Side-chain preferences of a minibinder against programmed cell death protein 6

Target, programmed cell death protein 6 from Eucestoda: MAGSTDHLWQIFRRIDKDGNGRLSDTEIQQALSNGTWAPFSILTVKEMIDLFSKSRSDYLNFQEFTSLWNFVQNWQNFFSACDTDNSGYIDFNELKKALTSSGYRLSDSILHFMMFKFDRQKNNVIYFDDFIRLCVMLQKLTREFRTLDTDLDGWITVGYEAFLYHMFLCFS

Starting 64-residue binder: QIKWGGDSKEYQKYKKDPEKIYERGKKILFDRAKNPSTKLRISFEFFIVLHLALKELVYKYFLN

The site is a largely hydrophobic, helical surface bordered by a short strand. Target residues discussed here are all numbered above 100; lower numbers belong to the binder. The binder's third helix lies against L141, F145, F163, M167 and F171, its second strand pairs with I156 to V158, and its second helix reaches F113 and Y160. All structures and binding outcomes here come from computational prediction, not measurement. Each design is compared with its parent, the best sequence up to that point.

Design 1 is K15→Y/A33→F/R41→F. In the parent, K15 makes a backbone hydrogen bond to S109, A33 touches Y160, and R41 lies against W155, forms a salt bridge with D153 and hydrogen-bonds to T157. Predicted binding is essentially unchanged, and the parent stays. Y15 and F33 keep the old contacts, while F41 rests on W155 and T157, suggesting that the arginine's polar interactions are replaceable.

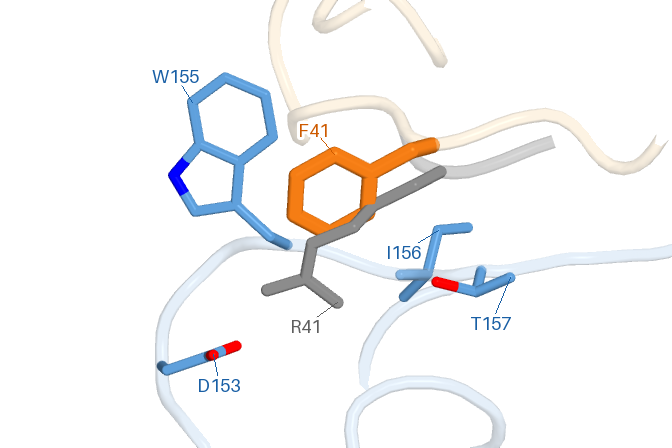
R41→F near target D153, W155 and T157, with the old side chain gray, the new one orange and target residues blue. Here and below, any dashes link polar atoms that lie close in one sampled model; the description keeps to bonds found in a majority of the models.

Design 2, Y11→F/S43→N, changes a first-helix tyrosine that grazes I110 and a loop serine against W155. Predicted affinity rises, and this becomes the parent. F11 settles against I110, N43 keeps W155, and the second helix gains contacts with S109 and F116. Removing the hydroxyl may suit the nonpolar I110, although either mutation could be responsible.

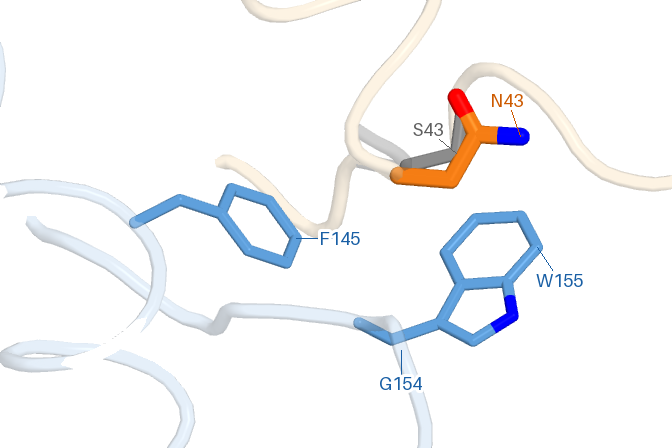
S43→N beside target F145, G154 and W155.

Design 3 carries I42→K/F44→Y. I42 pairs its backbone with I156 and touches I156 and F163; F44, in the third helix, sits among L106, L141, T142 and F145. Predicted affinity holds about level, so neither mutation is kept. K42 retains only the backbone pairing, while Y44 adds contact with Y104 and hydrogen bonds to T142 and the L138 backbone. These effects may offset each other.

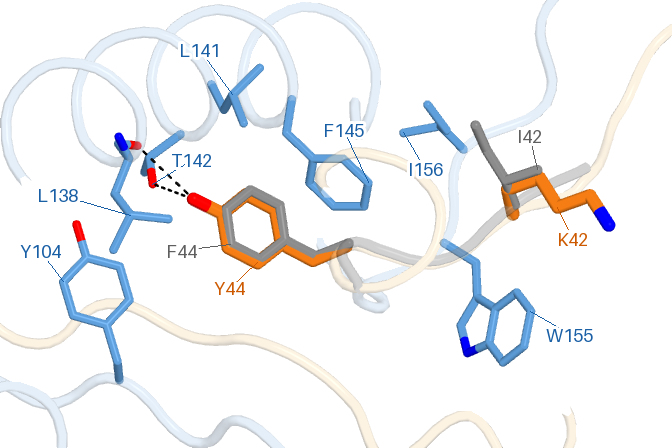
I42→K/F44→Y with target Y104, L138, T142, F145 and I156.

In design 4, F11→S/L40→A/L54→I, the outgoing residues are F11 against I110, strand residue L40 against V158 and F163, and third-helix L54 against L164, M167 and F171. It is expected to be a weaker binder and is dropped. S11 has no lasting contact, A40 keeps only its backbone bond to V158, and I54 trades L164 for F163. Reduced hydrophobic burial is a likely cause.

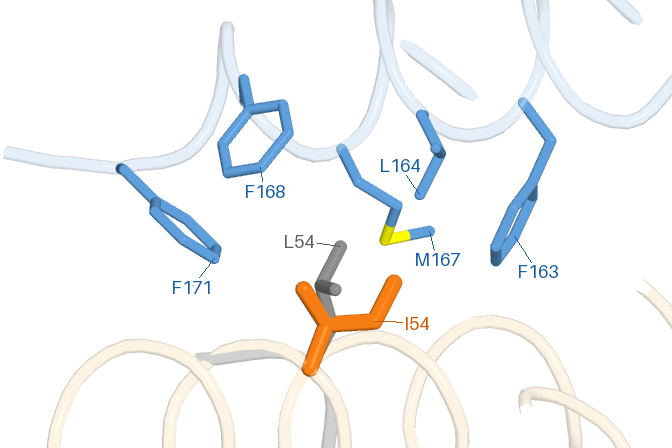
L54→I among target F163, L164, M167 and F171.

Design 5 combines Y22→N/I42→M, replacing a second-helix tyrosine on F113 and the strand isoleucine on I156 and F163. The result is a predicted gain, and both mutations are carried forward. N22 still touches F113 and adds a hydrogen bond to K117, while M42 reproduces the isoleucine's contacts. The new bond is a plausible contributor, though it is not tested alone.

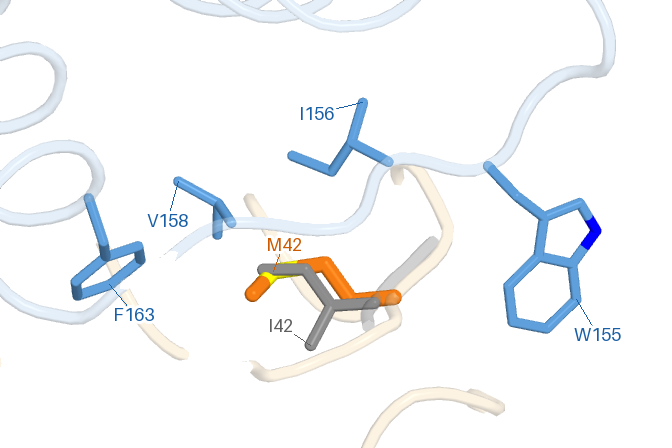
I42→M beside target I156, V158 and F163.

Design 6 is P18→N/L29→F/L54→V. In the second helix, P18 meets F113 and F116 and L29 meets F163; L54 spans L164, M167 and F171. Predicted binding is weaker, and the parent stands. N18 adds a hydrogen bond to the F113 backbone and F29 reaches Y160 and L164, but V54 gives up L164 and M167 for F163, and M42 loses F163. Valine may be too short to fill the leucine's place.

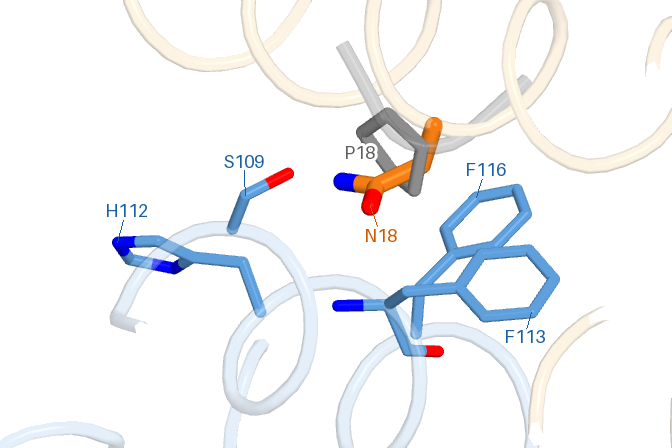
P18→N near target H112, F113 and F116.

Design 7, R32→F/N43→H/L54→R, alters the second-helix arginine on Y160, the asparagine on W155 and the same leucine. Predicted affinity falls, and the mutations are discarded. F32 extends to G159 and F163 and H43 keeps W155, but R54 touches only M167, and nearby V58 loses F171. A charged side chain probably fits this hydrophobic patch poorly.

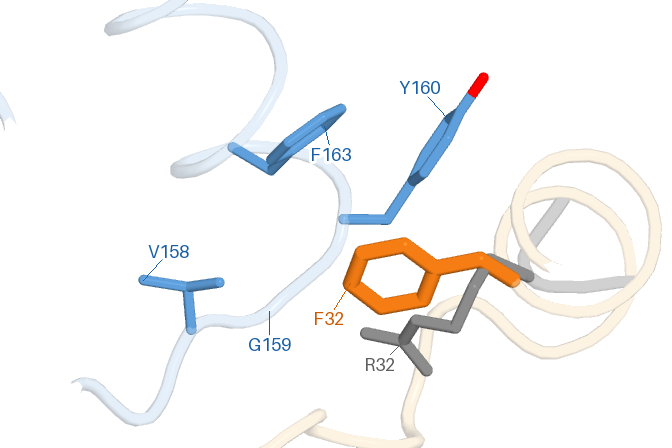
R32→F beside target G159, Y160 and F163.

Design 8 introduces K39→A/E56→S. K39 lies along T157 and V158, and third-helix E56 forms a salt bridge with K117. There is no clear change in predicted binding, and the parent remains. Both smaller residues only brush their former partners, which suggests that these contacts contribute little, as is common for charged residues at an interface's edge.

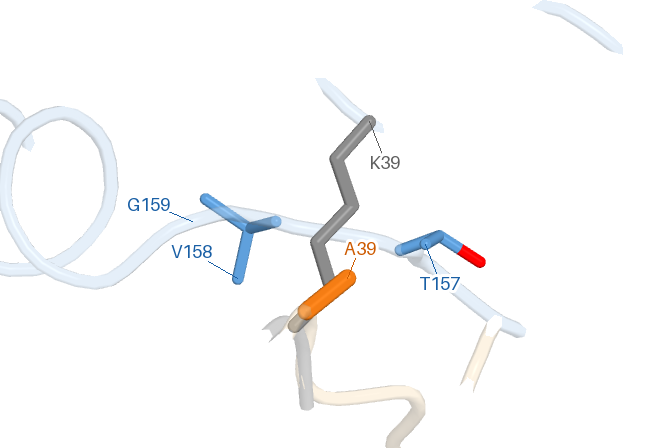
K39→A alongside target T157, V158 and G159.

Design 9, D7→S/R32→A/M42→I, changes a loop aspartate on W155, the arginine on Y160 and the methionine on I156 and F163. Predicted affinity is about the same, so the parent is retained. S7 scarcely reaches W155, while A32 and I42 keep their predecessors' partners. Restoring isoleucine without evident cost hints that position 22 matters more in design 5.

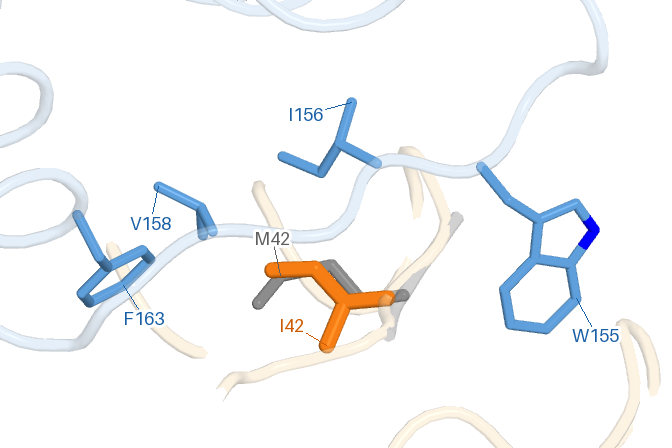
M42→I with target I156, V158 and F163.

Design 10 is G6→V/P18→I/N43→I. Loop residue G6 skims W155, P18 meets F113 and F116, and N43 rests on W155. The predicted loss is large, and the design is dropped. The binder cannot be placed reliably, so no contacts explain the result. Glycine, proline and asparagine often support turns or helix starts, and β-branched replacements may distort that geometry.

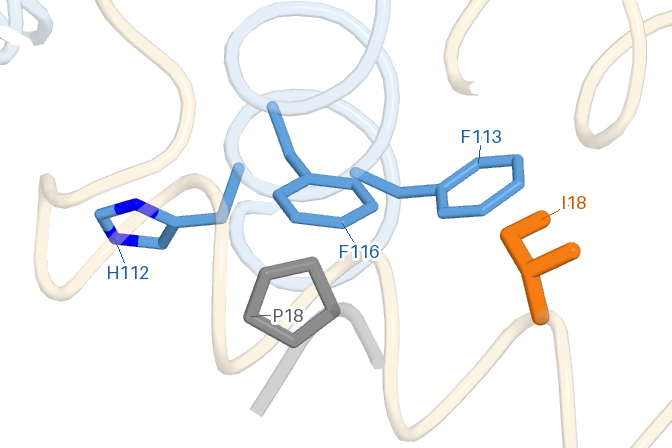
P18→I overlaid on the parent's pose, near target H112, F113 and F116.

Design 11 carries R41→A/E45→F. R41 touches W155, while third-helix E45 lies against L106 and I110 and hydrogen-bonds to both the side chain and backbone of S107. The pair is predicted to impair binding severely and is not kept. No trustworthy bound arrangement emerges. Since design 1 tolerates losing the arginine, suspicion falls on F45, whose ring cannot make those hydrogen bonds, though alanine at 41 may also cost something.

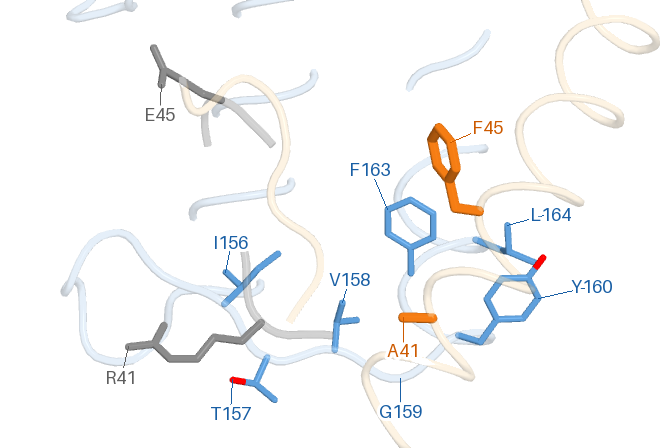
R41→A/E45→F overlaid on the parent's pose, with target I156 to Y160, F163 and L164.

In design 12, K3→I/N22→D/F46→Y, N22 touches F113 and hydrogen-bonds to K117, whereas first-strand K3 and third-helix F46 have no persistent target partner. Predicted binding is stronger, making this the new parent. D22 keeps F113 and forms a salt bridge with K117; I3 and Y46 stay off the interface. Charge pairing may help, but so may effects of the other two mutations on the binder's own fold.

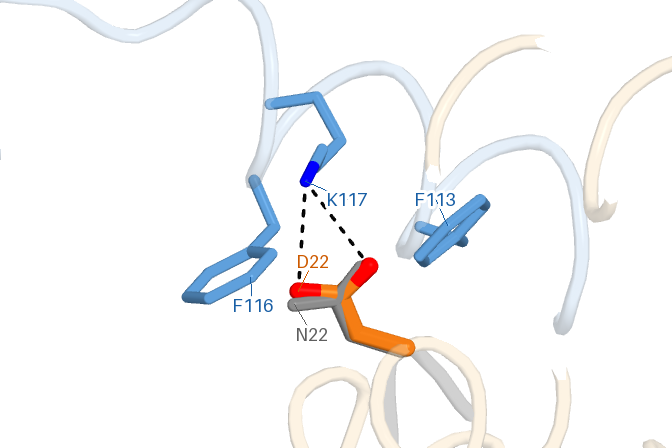
N22→D beside target F113, F116 and K117.

Design 13, K39→F/L52→Q, replaces the lysine on T157 and V158 and a third-helix leucine among F113, K117, F118 and M137. It gives a predicted loss, and the parent stays. F39 adds G159, while Q52 loses F118. Placing a polar amide in a mostly hydrophobic pocket is the likelier cause, given that design 8 tolerates a change at 39.

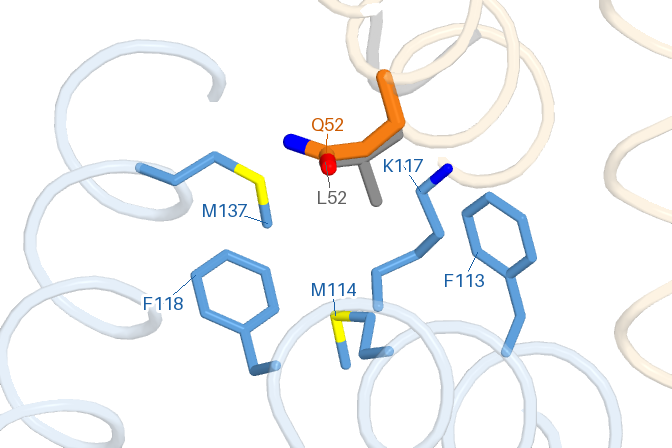
L52→Q among target F113, K117, F118 and M137.

Design 14 is D22→N/R24→A/R32→W, all in the second helix. D22 engages F113 and K117, R24 has no regular target contact, and R32 touches Y160. Predicted affinity hardly moves, and the parent is kept. N22 returns to a hydrogen bond with K117, W32 spreads over V158 to Y160 and F163, and M42 loses F163. Either the salt bridge adds little over a hydrogen bond, or the other mutations compensate.

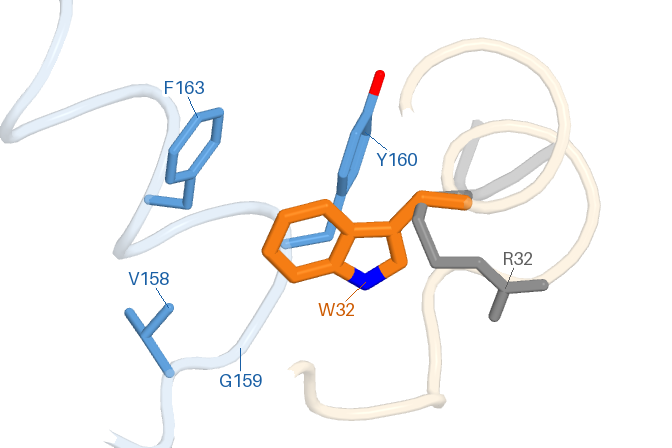
R32→W with target V158, G159, Y160 and F163.

Design 15, E45→Y/H51→L, changes the glutamate bonded to S107 and a third-helix histidine surrounded by M137, L141, M167, C170 and F171. It is expected to be a much weaker binder and is discarded. Y45 bonds to the R105 backbone in place of S107, and F11 loses I110. L51 gains F163 but leaves M137, C170 and F171. Together with design 11, this suggests that the S107 bonds matter, although the histidine's share cannot be separated.

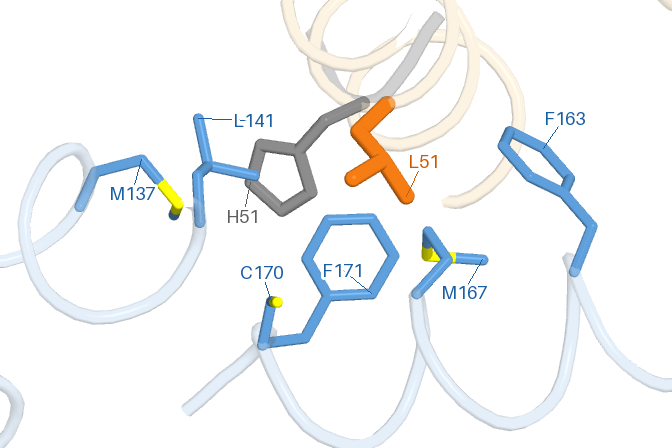
H51→L among target M137, L141, M167, C170 and F171.

Design 16 carries F44→V/F47→Q/V49→W in the third helix. F44 contacts L106, L141, T142 and F145; F47 sits among L141, E144, F145, L148, I156, F163 and M167; V49 touches F113. Predicted affinity falls sharply, and the parent stands. V44 reaches only F145, Q47 only L141 and F145, and W49 stays on F113. Removing both rings probably underfills the hydrophobic center, which a new hydrogen bond from Q47 to the L141 backbone does not appear to offset.

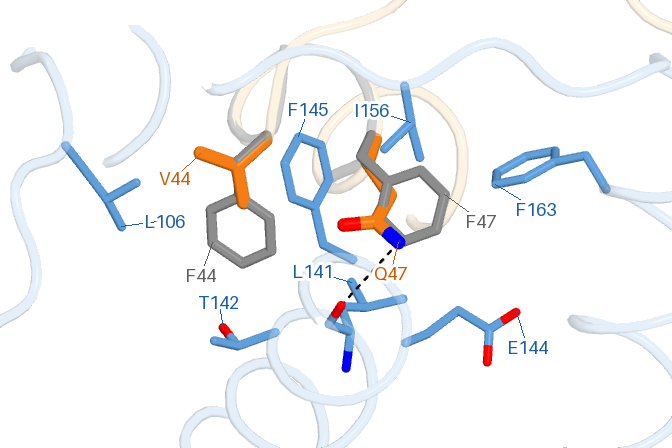
F44→V/F47→Q with target L106, L141, F145, I156 and F163.

The best design overall is design 12, which differs from the start by K3→I/Y11→F/Y22→D/I42→M/S43→N/F46→Y. Its interface is modelled with confidence, and its predicted binding is far stronger than that of the starting binder.

Final sequence: QIIWGGDSKEFQKYKKDPEKIDERGKKILFDRAKNPSTKLRMNFEYFIVLHLALKELVYKYFLN

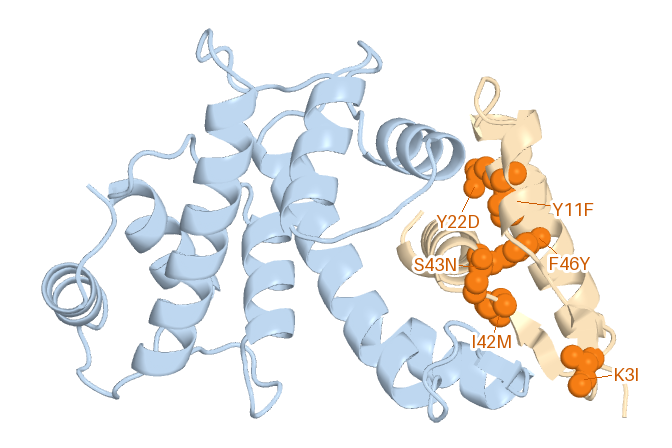
The whole final complex, with the target pale blue, the binder pale orange and side chains that differ from the start as orange spheres.

Against this target, the predictions favor a binder whose third helix fills the hydrophobic surface, with aromatic rings at 44 and 47, histidine at 51 and leucines at 52 and 54. At the rim they favor glutamate at 45, hydrogen-bonded to target S107, and aspartate or asparagine at 22, facing target K117. Phenylalanine at 11 against I110 and asparagine at 43 against W155 are favored as a pair. Binder positions 40 and 42 hold the target strand through their backbones, and the side chains at 32, 39 and 42 appear to allow variety. Because mutations always come in groups, each assignment is an inference. The predictions disfavor shrinking the central rings, placing polar or charged residues at 52 or 54, β-branching at 54, an aromatic residue at 45, and replacing G6, P18 and N43 together with β-branched residues.